The surface this binder covers is a patch of helices and loops, rich in positively charged arginines, on a MarR family transcriptional regulator from Mycobacteriales. All complexes described here are computer models, and every binding outcome is a prediction drawn from them, with nothing measured.

Target sequence: MADSDGQGHLSIDRVYDARRGEGAEGVPDGAATFLVDRLWPRGVKKTDLRLTGWPRELTPSTTLRRQLHDGTLTWEQFGDAYRAELDGRHSAGELDDILTLLRQTLSERDVVLLFAGRDTVHTHARVLEDWLDGVL

Starting minibinder: GEEEEEAEIDRLYEEFFELLEAESEDGGGFSAEFTAFLKKNLHNPAFWKVKRILYYDLGEQYIKELDALLEELLAQ

Modelled complex:
């Protein structure tokens, strides 16, 4: 493992908790924030978030989200399918730009992936965080 | 049949989601286009199935505002 003393930490937080400073760990001062949802969070002004990025290419497809929420997929099956979507996009080179940006950002700052959904345990952001840990 | 209903749910889900993506959060409220979509579909049983599914993607504030708008439209 490379020495990580000079690298930022990758984490997730719920956008509504992070905005109020109420997330489990909070957003570290100076952290770069990336929204990993397709929808802008309702009631949040763009000036309040000051996102570094909004990488929709990292979010689960609408089909997978529907299948999770209508019960076609269990959480575990959704996680497997979402990782397969990410793997496919990565193999196709579709994630090259966002991965380069994330690597560059982590060389200087902490990165927080923000999500809006209410379920903080079963959130696609945790699957994404783990997937990113494997490829960054 | 079930296949036709599922295709309609898929189409409505995609359209609902696309309209929500287009909503800008500069001041609040829902666009006229989104309101028209709701008016067009509020008597369609497939729409209510789609709304229930979308509940898991929406934050609490969205749900409250959306439900309030739907109540207004149904009262008309």
């Amino acid at each position: 493992m490379a020495d990580s003393d000079g690298q930022g930490h990758l984490s997730i937080d719920r956008v509504y908790d992070a905005r109020r400073g109420e997330g489990a760990e909070g957003v570290p001062d100076g952290a770069a924030t990336f929204l990993v949802d397709r929808l802008w969070p309702r009631g949040v002004k763009k000036t309040d978030l000051r996102l570094t990025g909004w990488p929709r290419e990292l979010t689960p497809s609408t089909t997978l989200r529907r299948q999770l929420h209508d019960g076609t997929l269990t959480w575990e099956q959704f996680g497997d399918a979402y990782r397969a979507e990410l793997d496919g996009r990565h193999s196709a080179g579709e994630l090259d730009d966002i991965l380069t940006l994330l690597r560059q950002t982590l060389s200087e700052r902490d990165v927080v992936l923000l999500f809006a959904g209410r379920d903080t345990v079963h959130t696609h952001a945790r699957v994404l965080e783990d997937w990113l840990d494997g490829v960054l | 049949g079930e296949e036709e209903e599922e295709a309609e749910i898929d189409r409505l889900y995609e359209e609902f989601f696309e309209l929500l993506e287009a909503e800008s959060e500069d001041g609040g409220g829902f666009s006229a286009e989104f309101t028209a979509f709701l008016k067009k579909n509020l008597h369609n049983p497939a729409f209510w199935k789609v709304k229930r599914i979308l509940y898991y993607d929406l934050g609490e504030q969205y749900i409250k505002e959306l439900d309030a708008l739907l109540e207004e439209l149904l009262a008309q």

Each design is made from, and compared with, the best one so far, called the reference. Swaps are always in the binder.

Is binding lost with Y to G at position 56? No, a large gain is predicted. The tyrosine, in the binder's third helix, rests against target H69, whereas glycine hydrogen-bonds to that histidine through its backbone. Elsewhere, binder F17, E60 and Y62 gain contact with target T62, R118 and L39, respectively. Removing the ring may let the binder settle closer. This design becomes the reference.

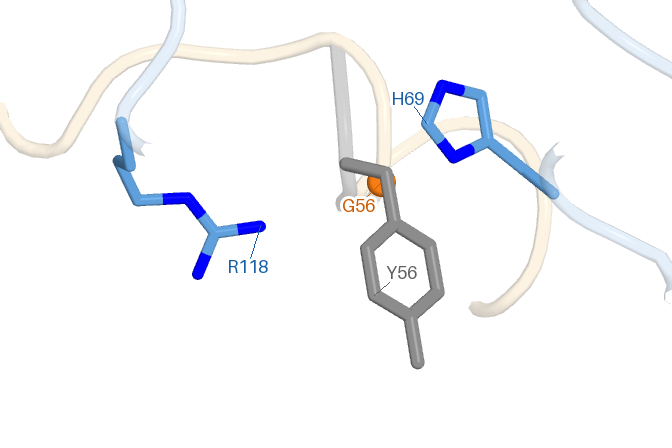
Y to G at position 56 near target H69 and R118, with the old side chain gray, the new one orange and target residues blue. These views use one predicted model apiece and draw its polar contacts as dashes; the discussion ignores those that don't recur across predictions.

Does Y to W at position 55 give better affinity than the reference has? No, predicted affinity is far poorer. Y55, also in the third helix, makes a backbone hydrogen bond to target R118, and with tryptophan the binder cannot be placed reliably. Either residue could supply that backbone bond, so the contact alone does not explain the loss.

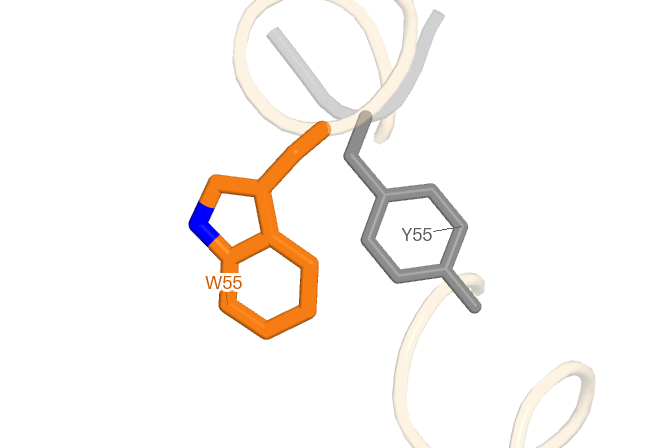
Y to W at position 55, with no target residue near enough to draw.

Is F to L at position 17 a gain, a loss or neutral for binding? A predicted loss. From the first helix, phenylalanine lies against target R38, L39 and T62. Leucine keeps R38 and L39 but misses T62, suggesting that this spot needs the ring's reach as well as its nonpolar character.

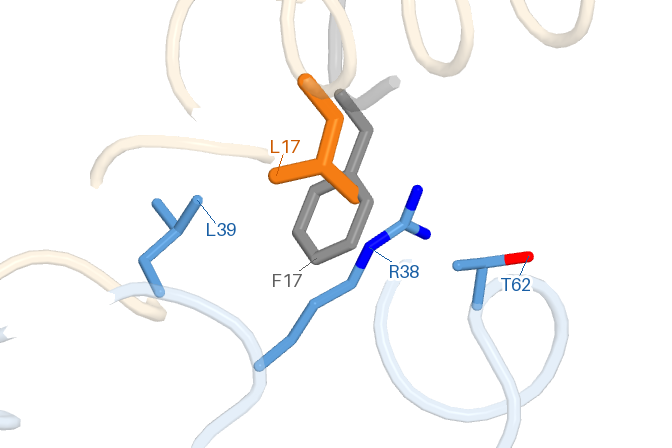
F to L at position 17, with target R38, L39 and T62.

Would you expect E to R at position 60 to destabilise the complex? Yes, the modelled complex is much less stable. E60, in the fourth helix, forms a salt bridge with target R14 and leans against target R118. Arginine still touches R118 but loses the bridge, and its positive charge probably repels both neighbours.

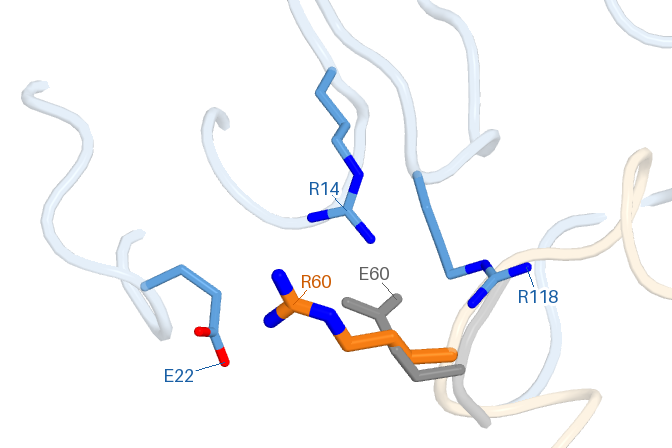
E to R at position 60, with target R14, E22 and R118.

Does binding suffer with Y to P at position 13? Yes, it is predicted to fall sharply. The tyrosine covers target T62 and R66, while the proline design finds no dependable placement. Proline removes the ring and lacks the backbone NH that a helix needs, so it may also distort the first helix.

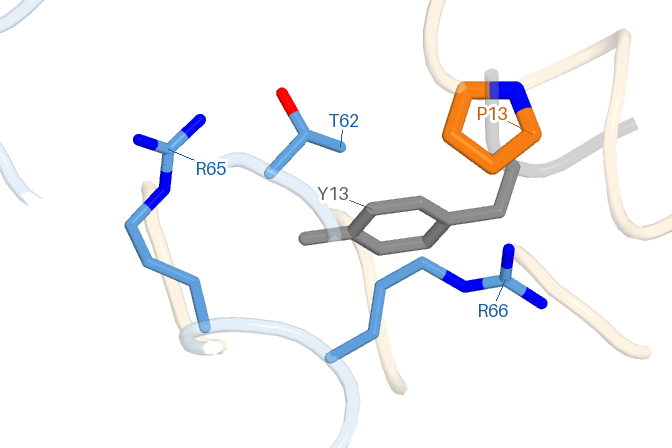
Y to P at position 13, with target T62, R65 and R66.

Does F to I at position 30 improve on the reference's affinity? No, computed affinity is far lower. This loop phenylalanine lies against target R42, and with isoleucine the model cannot settle on a bound arrangement. A flat aromatic face suits arginine's charged group, and a branched aliphatic side chain is probably a poor substitute.

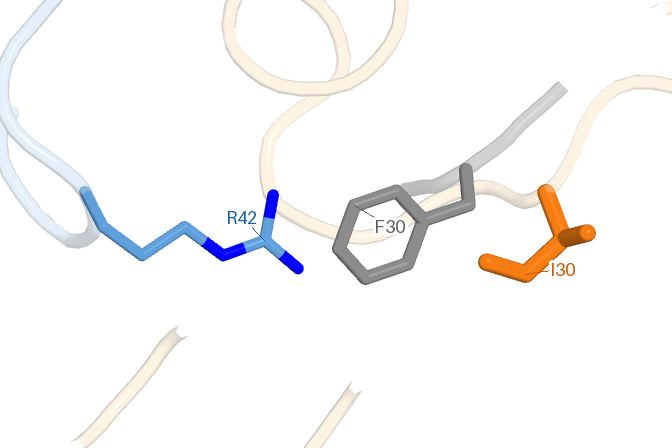
F to I at position 30, with target R42.

How should E to D at position 60 be classed: gain, loss or neutral? As a loss, by prediction. Aspartate stays against target R118 and forms a salt bridge with it, but gives up the bridge to target R14. Binder E21 also gains a bridge to target R56, yet the design still falls short. Both swaps at position 60 lose R14, which suggests that glutamate's length matters along with its charge.

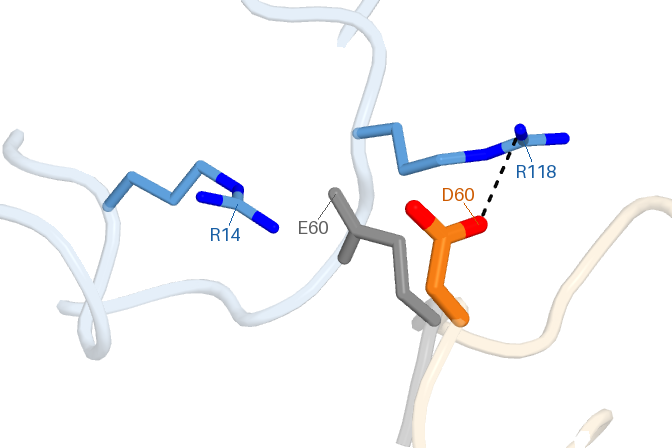
E to D at position 60, with target R14 and R118.

Is Y to W at position 62 likely to destabilise the complex? No, it is predicted to stabilise it. Tryptophan, in the fourth helix, keeps tyrosine's contacts with target L39 and R42 and adds a hydrogen bond to the backbone of target W40. That bond plausibly outweighs the contacts lost between binder F17 and target T62, and between binder E60 and target R118. This design is the new reference.

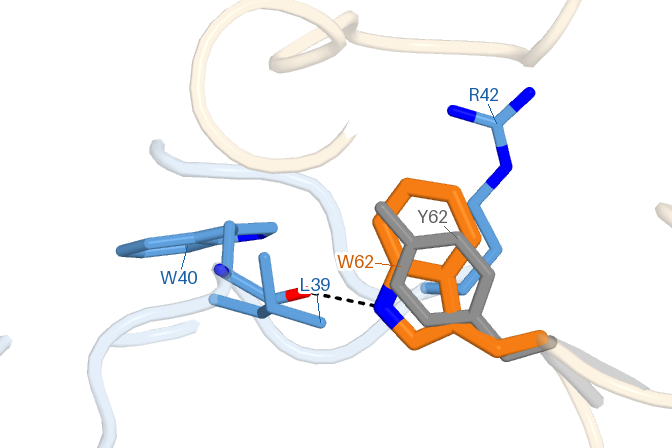
Y to W at position 62, with target L39, W40 and R42.

Is binding lost with D to E at position 10 plus E to S at position 21? No, predicted binding is roughly preserved. Both sit in the first helix. E10 retains the salt bridge to target R66 and also nestles against it. S21 gives up glutamate's bridge and contact with target R38, and only grazes target L39. The swaps may offset each other or may both matter little. The reference stays.

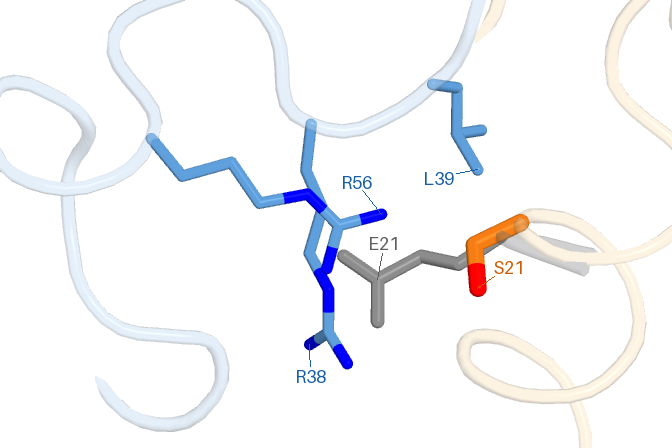
E to S at position 21, with target R38, L39 and R56.

Does E to Y at position 21, with F to W at position 30, give better affinity? No, the modelled affinity is much poorer. Y21 stays against target L39 and trades the salt bridge with target R38 for contact and a hydrogen bond with target R56. W30 meets target R42 as phenylalanine does. The previous design tolerates losing the R38 bridge, so added bulk may be the problem, but neither swap can be singled out.

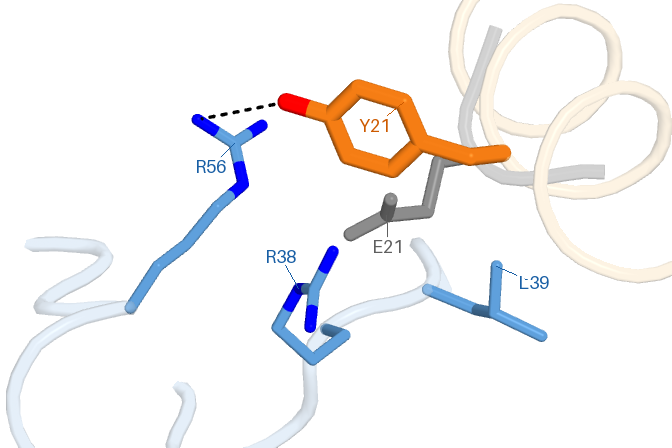
E to Y at position 21, with target R38, L39 and R56.

Do D to Y at position 57 and L to D at position 58 amount to a gain, a loss or no change? A large predicted loss. In the reference, D57 in the third helix sits against target R65 and H69, making a salt bridge to the arginine and a hydrogen bond to the histidine. The backbone of loop residue L58 bonds to target R118. With both swapped, no trustworthy complex emerges. Losing the acid is a plausible cause, though position 58 may contribute.

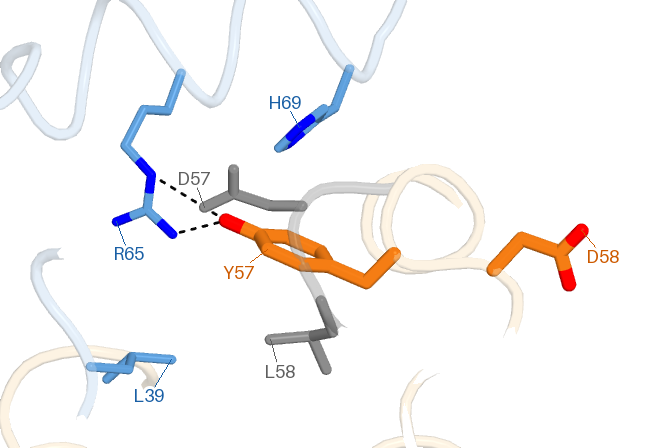
D to Y at position 57 and L to D at position 58, with target L39, R65 and H69.

Would L to I at position 58 and E to D at position 65 destabilise the complex? No, predicted stability is about the same. I58 touches target L39 in place of leucine's backbone bond to target R118, and D65, in the fourth helix, keeps the contact and salt bridge with target R42. Binder E60 gains a bridge to R118, while hydrogen bonds from binder Y55 to R118 and binder D57 to target H69 disappear. These trades seem to balance, and the reference is unchanged.

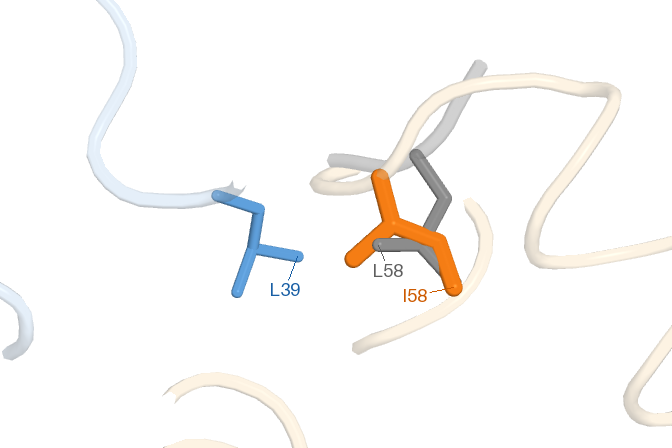
L to I at position 58, with target L39.

Does binding decline with E to D at position 14 and Q to G at position 61? No, it is predicted to improve. In the first helix, E14 only brushes target T62, whereas D14 forms a salt bridge with target R66. In the fourth, Q61 rests on target R42, whereas glycine just skims R42 and target Y16. Binder D10 gains contact with R66 as binder I53 loses it, and binder E60 now meets Y16. The new bridge, the freed space or both may help. The pair is carried into the reference.

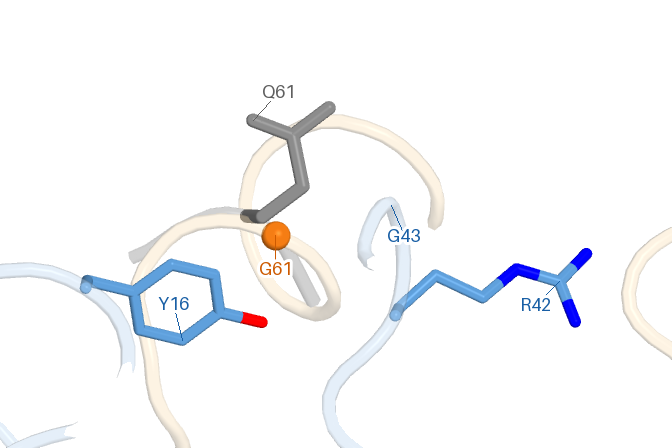
Q to G at position 61, with target Y16, R42 and G43.

Does G to W at position 56 give higher affinity than the reference has? No, predicted affinity is poorer. Tryptophan leans on target H69, as the original tyrosine does, and glycine's backbone bond to it is lost. So are binder D57's close fit against H69, binder L58's backbone bond to target R118 and binder S24's bond to the target W40 backbone. A large ring here appears to hold the binder away.

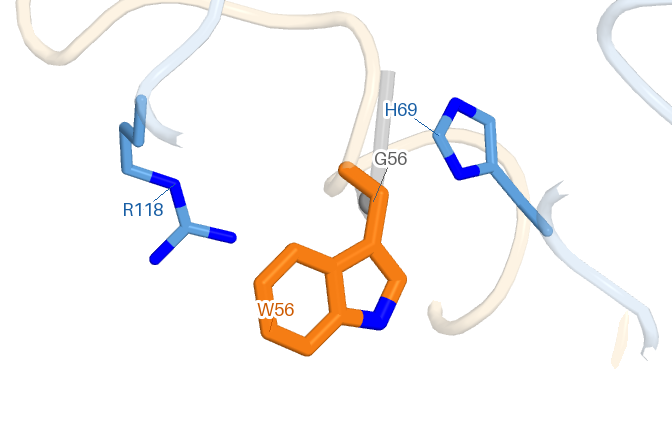
G to W at position 56, with target H69 and R118.

Is A to E at position 32 a gain, a loss or neutral? Neutral, in the prediction. Neither residue makes lasting contact with the target from this second-helix site, although binder S24 slips away from target L39. Extra negative charge seems to offer little without a partner in reach, and the swap is not kept.

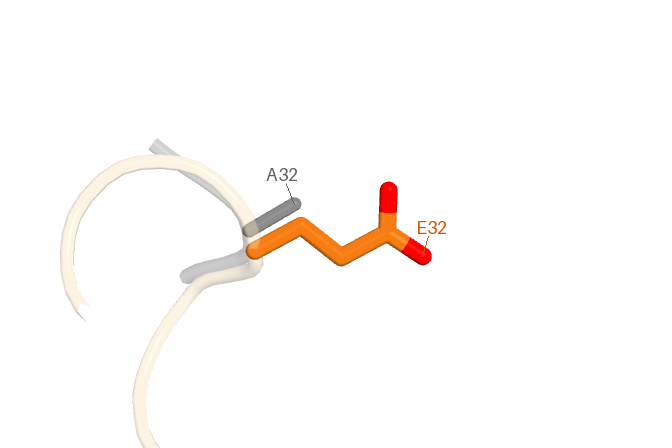
A to E at position 32, with no target residue within drawing range.

Would you expect W to N at position 62 to weaken the complex? No, computed stability is about unchanged. Asparagine loses tryptophan's contact with target L39, but still touches target R42 and bonds to the target W40 backbone. It adds hydrogen bonds to target Y16 and the R42 backbone, and binder G61's backbone bonds to Y16 too. Polar bonds apparently make up for the missing ring. The reference keeps tryptophan.

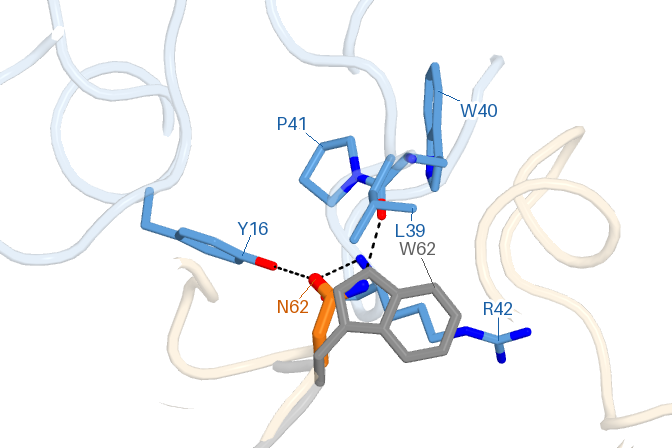
W to N at position 62, with target Y16, L39, W40, P41 and R42.

The best design overall carries D14, G56, G61 and W62, and is predicted to bind far better than the starting one, with a confidently modelled interface.

Final minibinder: GEEEEEAEIDRLYDEFFELLEAESEDGGGFSAEFTAFLKKNLHNPAFWKVKRILYGDLGEGWIKELDALLEELLAQ

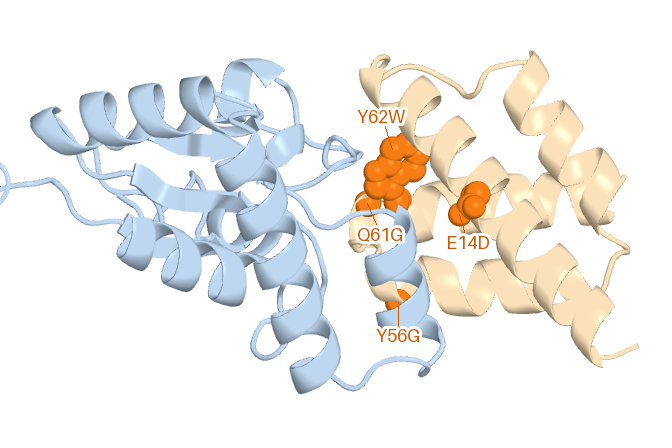
The whole final complex, with the target pale blue, the binder pale orange and side chains that differ from the start as orange spheres.

What does this target want from a binder? The predictions favor acids placed within reach of its arginines: binder D10 and D14 at target R66, D57 at R65, E60 at R14, and E or D at position 65 against R42. They also favor aromatic rings, with binder Y13 over target T62 and R66, F17 over R38 and L39, and F30 against R42. Position 56 does best as glycine, its backbone meeting target H69, and G61 is favored in company with D14. Position 62 suits a side chain that can hydrogen-bond to the target W40 backbone, whether tryptophan or asparagine.

The models argue against large rings at position 56, tryptophan at 55, proline at 13, the aliphatic replacements tried at 17 and 30, and a shorter or positive side chain at 60. They also disfavor Y21 with W30 and Y57 with D58, though only as pairs.